# Editing an antibody Fv against a DUF4258 protein

The target is a DUF4258 domain-containing protein from Euryarchaeota.

Target sequence: MEIYLTEHAKLRLKERNIELNEVVNIIKNPKMKFYDIRNRHLIAIGEREKKEGHYLIIAYDRVREGVEVVTVIDTSKSLEKIVSNRVNNARWIRL

Starting binder, with heavy chain (HC) and light chain (LC) each numbered sequentially: VH: EVQLQQFGAELVKPGASVKISCKASGYTDDEGYNDWVKQSHGKSLEWIGDIFLGALVIVYNQKFKGKATLTVDKSSSTAYMELRSLTSEDTAIYYCARGPTRAMLHWGQGTSVTVSS VL: DIVMTQSPSSLSVSAGEKVTMSCKSSQSLLRSDSGNNRLAWYQQKPGQPPKLLISGASKRESGVPDRFTGSGSGTDFTLTISSVQAEDLAVYYCQNYNSIVITFGAGTKLELK

All structures and binding outcomes here are computed predictions, not measurements.

## HC F52W

Does HC F52W improve binding, or is it a liability?

Prediction: It is a liability. In the starting design, our first template, HC F52 in CDR-H2 rests against target Y35. Tryptophan also reaches target L42 and L95, but the salt bridge from HC D50 to target R40 disappears. The larger ring may shift the binder at that bridge's expense.

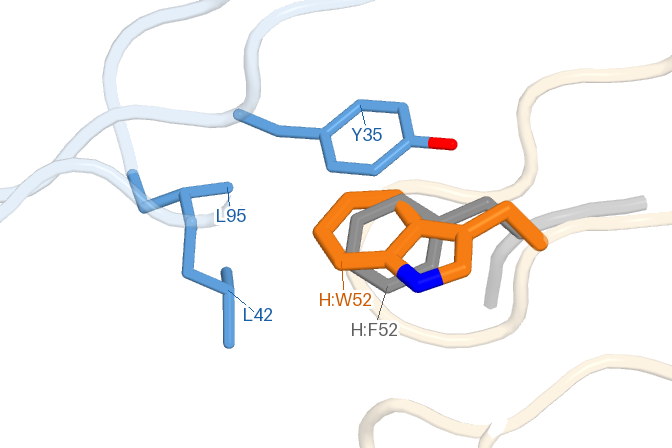
HC F52W beside target Y35, L42 and L95, with the old side chain gray, the new one orange and target residues blue. Throughout, dashed lines are the polar contacts of just the one model drawn; a bond that most other predictions lack is treated as absent in the text.

## HC A55P and LC R31P/K59R/E61Q

Which binds more tightly, this mutant or the template?

Prediction: The template, by far. LC E61 originally lies against target R64, while the other edited residues only graze the target. The mutant cannot be placed reliably. Prolines might distort CDR-H2 and CDR-L1, but no edit can be singled out.

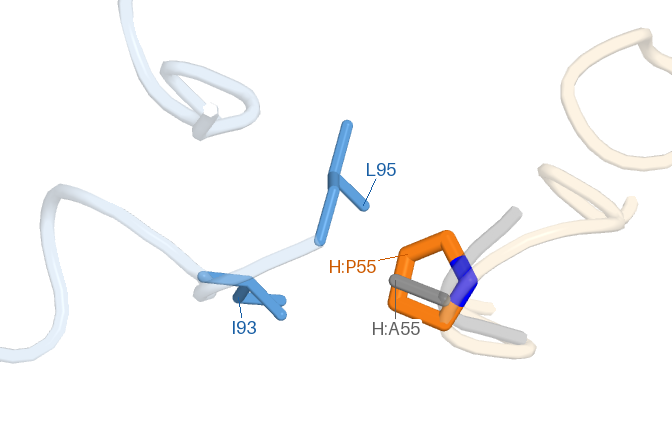
HC A55P beside target I93 and L95.

## LC D33Y

If the binder carries LC D33Y, does binding get stronger?

Prediction: Yes, and this mutant becomes the template. The aspartate in CDR-L1 hydrogen-bonds to the backbone of target E7 and H8. Tyrosine instead nestles among target L5, helix residues A9 and R12, and the strand from V69 to V72, while its backbone bonds to target T6. Covering this largely nonpolar patch with a ring plausibly explains the gain. HC V59 and LC I100 also gain contacts with target R40.

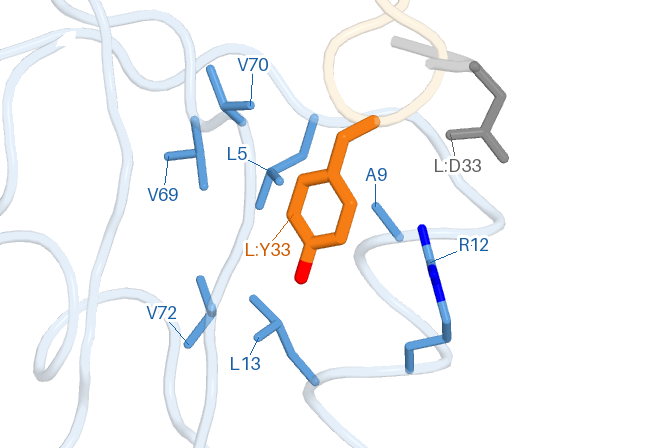
LC D33Y among target L5, A9, R12, L13, V69, V70 and V72, with the old binder laid onto the new pose.

## HC P100Y

A colleague thinks HC P100Y binds more poorly than the template. Is that so?

Prediction: Yes, it binds more poorly. The CDR-H3 proline only brushes target R62 and R64, whereas tyrosine lies along R62, V63 and R64. However, HC D50 loses its bridge to target R40, and HC E31 its backbone hydrogen bond to target R62. These losses may outweigh the added packing.

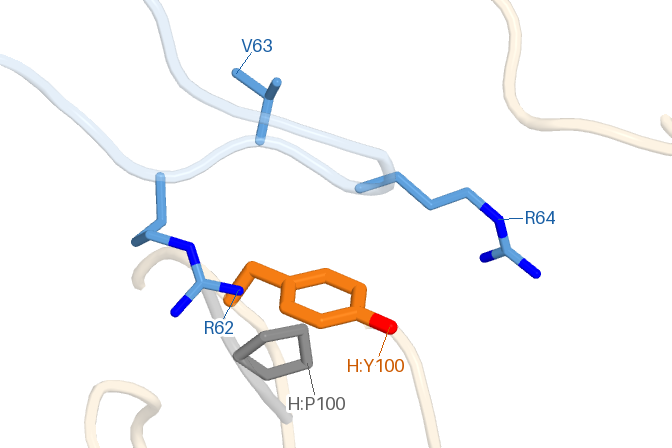
HC P100Y beside target R62, V63 and R64.

## HC A55F and LC Y33W/G35S/R38K

What is the effect of these edits on binding?

Prediction: Strongly negative. HC F55 spreads over a broader patch than alanine, including target Y35, L42 and L95. But LC W33 meets only target H8 and T71, LC K38 lacks the arginine's salt bridges to target D61 and E68, and LC S35 makes no lasting contact. The HC D50 bridge goes too. Any of these losses could contribute.

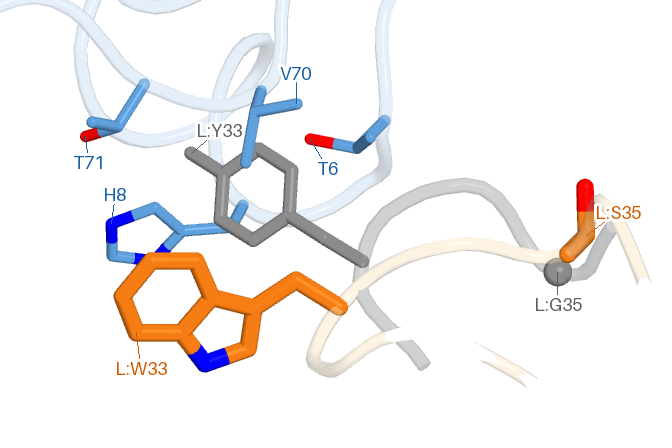
LC Y33W/G35S near target T6, H8, V70 and T71, with the old binder laid onto the new pose.

## HC E31D

Does HC E31D help binding or hurt it?

Prediction: It hurts. In CDR-H1, either acid forms a salt bridge with target K33 and a backbone hydrogen bond to target R62. Only glutamate also packs against R62, so its extra length appears useful.

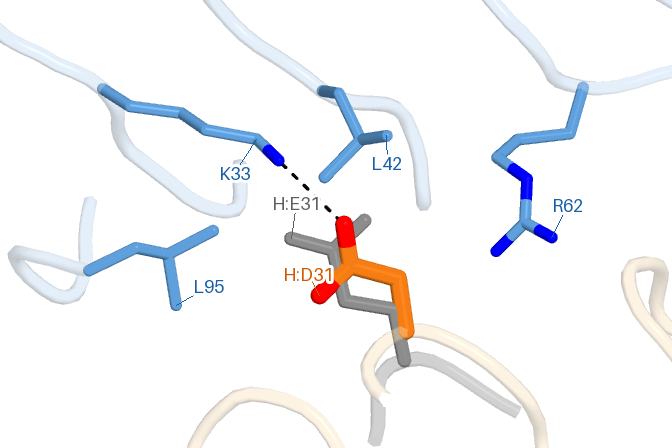
HC E31D beside target K33, L42, R62 and L95.

## HC D50N

Compare HC D50N with the template: which binds more tightly?

Prediction: The template does. HC D50 in CDR-H2 pairs with target R40, while the similarly sized but neutral asparagine finds no stable partner. HC V59 and R102 also stop packing against that arginine, suggesting that the negative charge helps organize this region.

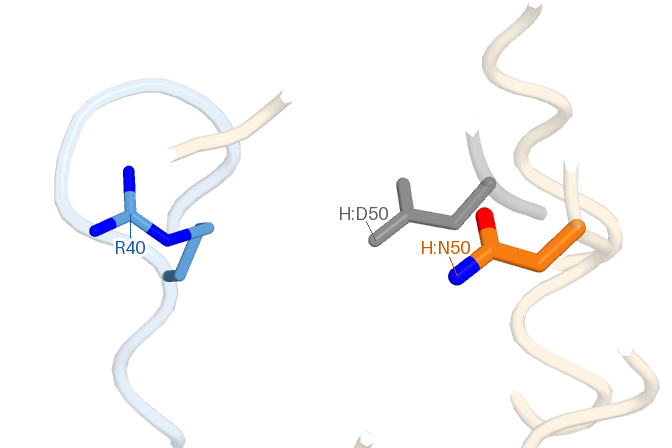
HC D50N beside target R40.

## HC F52S

Would HC F52S strengthen binding?

Prediction: No, it weakens it. Serine still touches target Y35, but offers much less surface than an aromatic ring. Farther away, LC Y33 loses contact with target A9 and R12. Since tryptophan also fares worse, phenylalanine may be the size that seats the binder well.

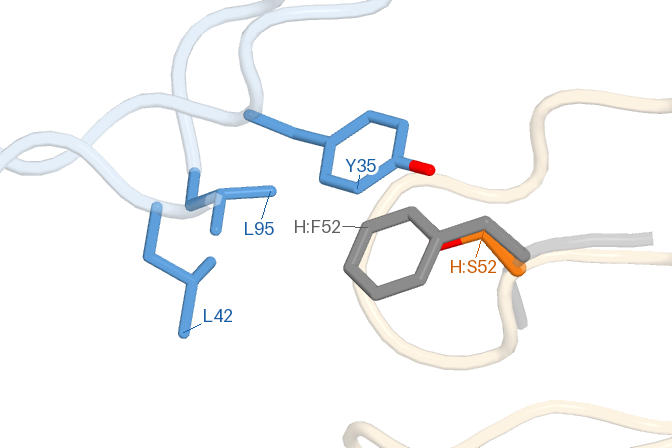
HC F52S beside target Y35, L42 and L95.

## HC F52I/V57I and LC R31N/I100Y

Is a colleague justified in expecting poorer binding from this mutant?

Prediction: Yes, much poorer. In the template, HC F52 and V57 cover target Y35, LC R31 forms a salt bridge with target D61, and LC I100 in CDR-L3 contacts target R40. The edits alter all these sites together, and no dependable bound arrangement emerges to show which matters most.

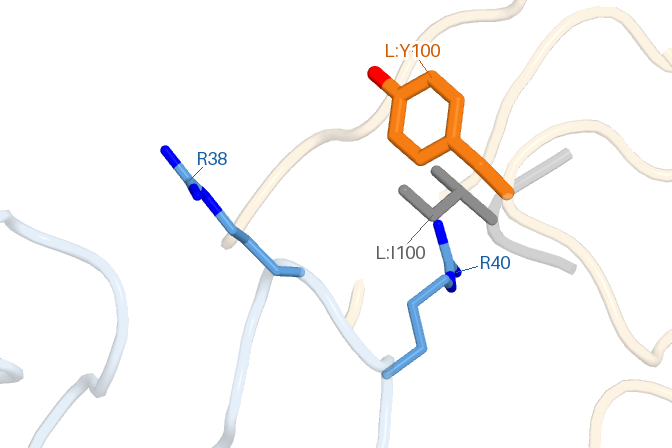
LC I100Y near target R38 and R40, with the mutant laid onto the template's pose.

## HC F52M/P100Y and LC Y33F/S34Y

In brief, how do these edits affect binding?

Prediction: Very negatively. HC M52 still meets target Y35, and HC Y100 leans on target R62, but LC F33 leaves the helix and strand patch and merely skims target H8. LC Y34 trades serine's hydrogen bond with target E68 for packing against target H41 and V70. The HC D50 bridge is also lost. A displaced CDR-L1 is a plausible cause, though the edit responsible is unclear.

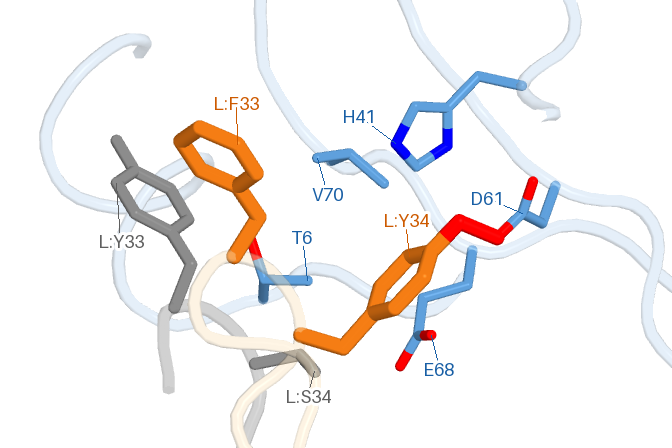
LC Y33F/S34Y near target T6, H41, D61, E68 and V70, with the old binder laid onto the new pose.

## HC Y33R

Is HC Y33R an improvement or a liability?

Prediction: A serious liability. Arginine preserves this CDR-H1 position's hydrogen bond to target Y35, but brings a positive charge close to target R40. Repulsion may explain why HC V59 loses its packing, and LC I100 its backbone hydrogen bond, with that residue.

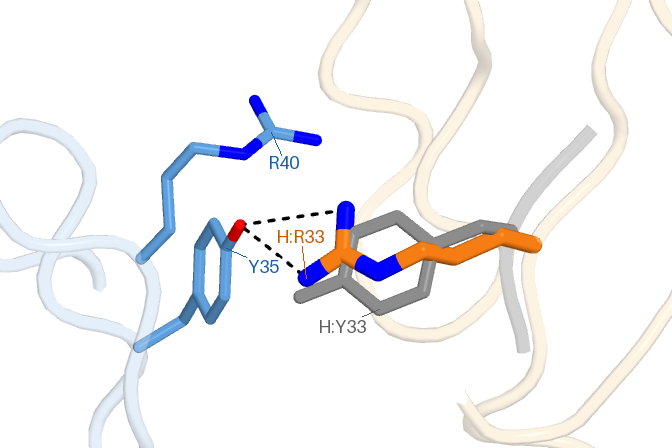
HC Y33R beside target Y35 and R40.

## HC P100Y/T101V and LC K59T/I100K

Which holds the target more tightly, the template or this mutant?

Prediction: The mutant, which becomes the template with all four edits. HC T101 touches only target V63, whereas valine packs along target D61 to V63 and makes a backbone-to-backbone hydrogen bond with R62. Beside it, HC Y100 covers target R62 to R64. LC K100 keeps isoleucine's contacts with target R40, and LC T59 gives up a faint contact with target Y4.

A closer fit of CDR-H3 along the target strand may explain the gain. HC P100Y alone is unfavorable, so its companions seem to matter, but none is tested separately. Here the HC D50 bridge survives.

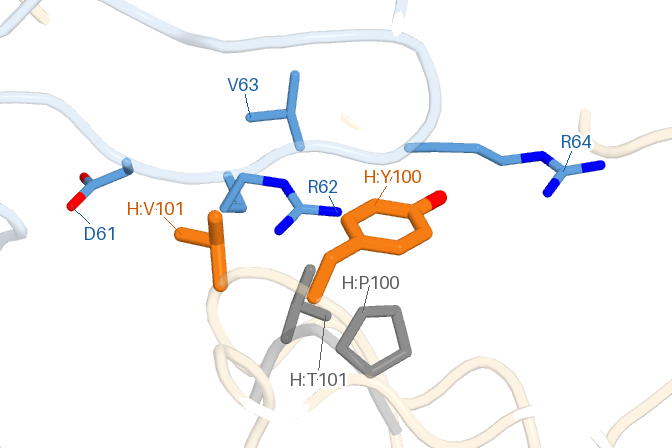
HC P100Y/T101V beside target D61, R62, V63 and R64.

## HC A55Y

If the binder carries HC A55Y, does it bind more strongly?

Prediction: No, more weakly. The CDR-H2 alanine sits against target I93. Tyrosine instead reaches target L95 and hydrogen-bonds to target K33, while HC E31 loses its salt bridge to that lysine. The new bond may displace a more valuable one.

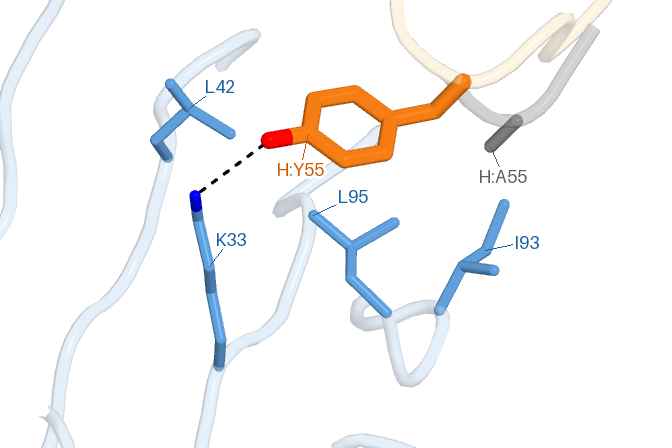
HC A55Y beside target K33, L42, I93 and L95.

## HC Y33R/D50A/Y100V and LC G35A

A colleague suspects that this mutant binds less well than the template. Do you agree?

Prediction: Yes, far less well, and no convincing complex forms in the model. The edits remove the acid paired with target R40 and put an arginine nearby, echoing two unfavorable single edits. They also replace the ring along target R62 to R64 and a glycine near target H8, so individual contributions remain unresolved.

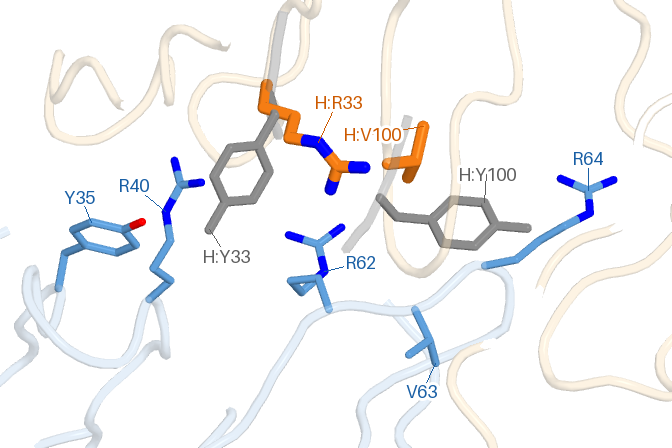
HC Y33R/Y100V near target Y35, R40, R62, V63 and R64, with the mutant laid onto the template's pose.

## HC D29V/F52R/G54S and LC S34D

What effect does this combination have on binding?

Prediction: A large negative one. In the template, HC D29 pairs with target R62, HC F52 meets target Y35, HC G54 grazes target L95, and LC S34 hydrogen-bonds to target E68. The mutant's placement is too uncertain to read contacts from. Losing a salt bridge and setting an acid beside target E68 are possible costs.

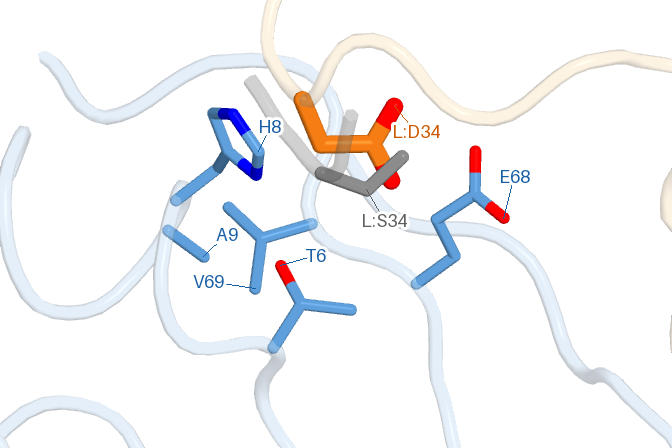
LC S34D near target T6, H8, A9, E68 and V69, with the mutant laid onto the template's pose.

## HC D29F/E31D and LC S32K/G35K

Do these edits improve binding or impair it?

Prediction: They impair it greatly. HC F29 loses the salt bridge to target R62, although HC D31 retains glutamate's contacts. LC K32 loses the backbone hydrogen bond to target R12, LC K35 finds no steady partner, and LC Y33 detaches from target A9. The damage may therefore come from both chains.

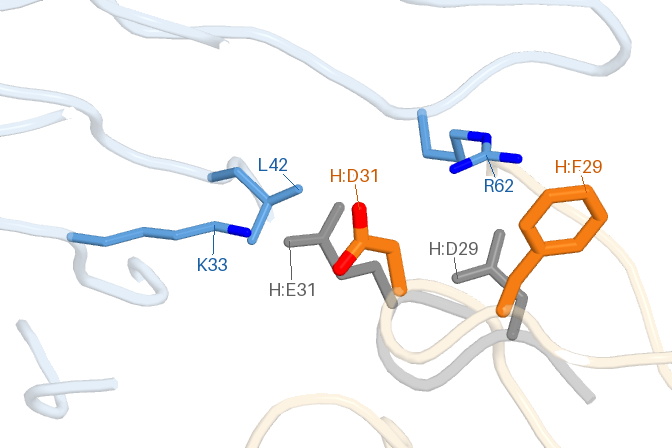
HC D29F/E31D beside target K33, L42 and R62.

## LC Y33W

Which binds more tightly, LC Y33W or the template?

Prediction: Neither; they look equivalent, and tyrosine stays. Tryptophan fills much the same patch, adding target L13, dropping V69 and making a backbone hydrogen bond to R12 in place of A9. LC S34 loses its hydrogen bond to target E68, so gains and losses may balance. The earlier combination containing LC Y33W is thus a poor guide to this edit alone.

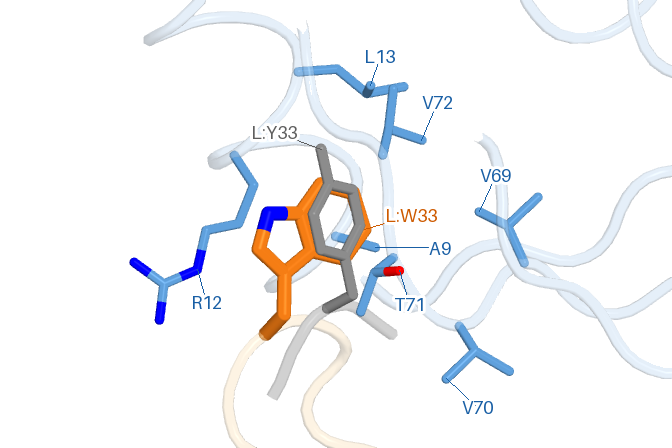
LC Y33W among target A9, R12, L13 and V69 to V72, with the old binder laid onto the new pose.

## HC D29E

Would HC D29E make binding stronger?

Prediction: No, it stays about the same, and the template keeps aspartate. Either acid in this CDR-H1 position reaches target R62, suggesting that exact length matters less here than at HC 31.

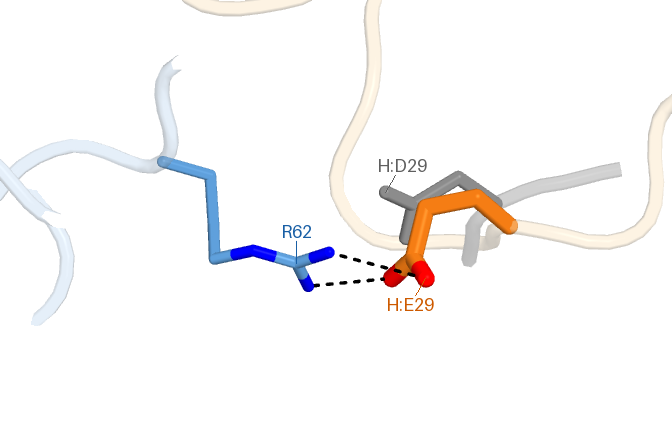
HC D29E beside target R62.

## What the predictions favor

The best design carries HC P100Y/T101V and LC D33Y/K59T/I100K. It is predicted to bind far better than the start, with moderate confidence in its modelled interface.

Final sequence: VH: EVQLQQFGAELVKPGASVKISCKASGYTDDEGYNDWVKQSHGKSLEWIGDIFLGALVIVYNQKFKGKATLTVDKSSSTAYMELRSLTSEDTAIYYCARGYVRAMLHWGQGTSVTVSS VL: DIVMTQSPSSLSVSAGEKVTMSCKSSQSLLRSYSGNNRLAWYQQKPGQPPKLLISGASTRESGVPDRFTGSGSGTDFTLTISSVQAEDLAVYYCQNYNSKVITFGAGTKLELK

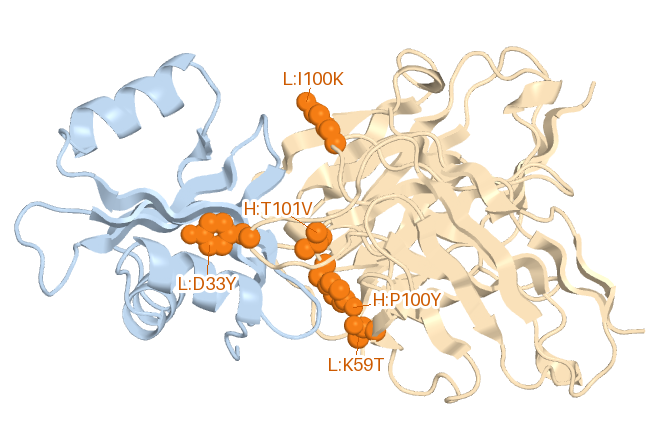
The whole final complex, with the target pale blue, the binder pale orange and side chains that differ from the start as orange spheres.

The predictions favor a large aromatic residue, tyrosine or tryptophan, at LC 33, against target A9, R12 and V70 to V72. They also favor HC Y100 and V101 along target D61 to R64, when introduced together with LC T59 and K100.

Around this packing, the favored designs match the target's charges: aspartate at HC 50 for target R40, glutamate at HC 31 for target K33 and R62, and either acid at HC 29 for target R62. They retain LC R38 opposite target D61 and E68, and the small polar LC S34 beside target E68, although neither is edited alone. Near target Y35, tyrosine at HC 33 and phenylalanine at HC 52 are preferred, with a small alanine at HC 55 against target I93.

The predictions argue against neutralizing HC 50, putting a positive charge at HC 33, shortening HC 31, resizing HC 52 or enlarging HC 55. Above all, they disfavor extra bulk that gains contact while breaking the salt bridges to target R40 or K33.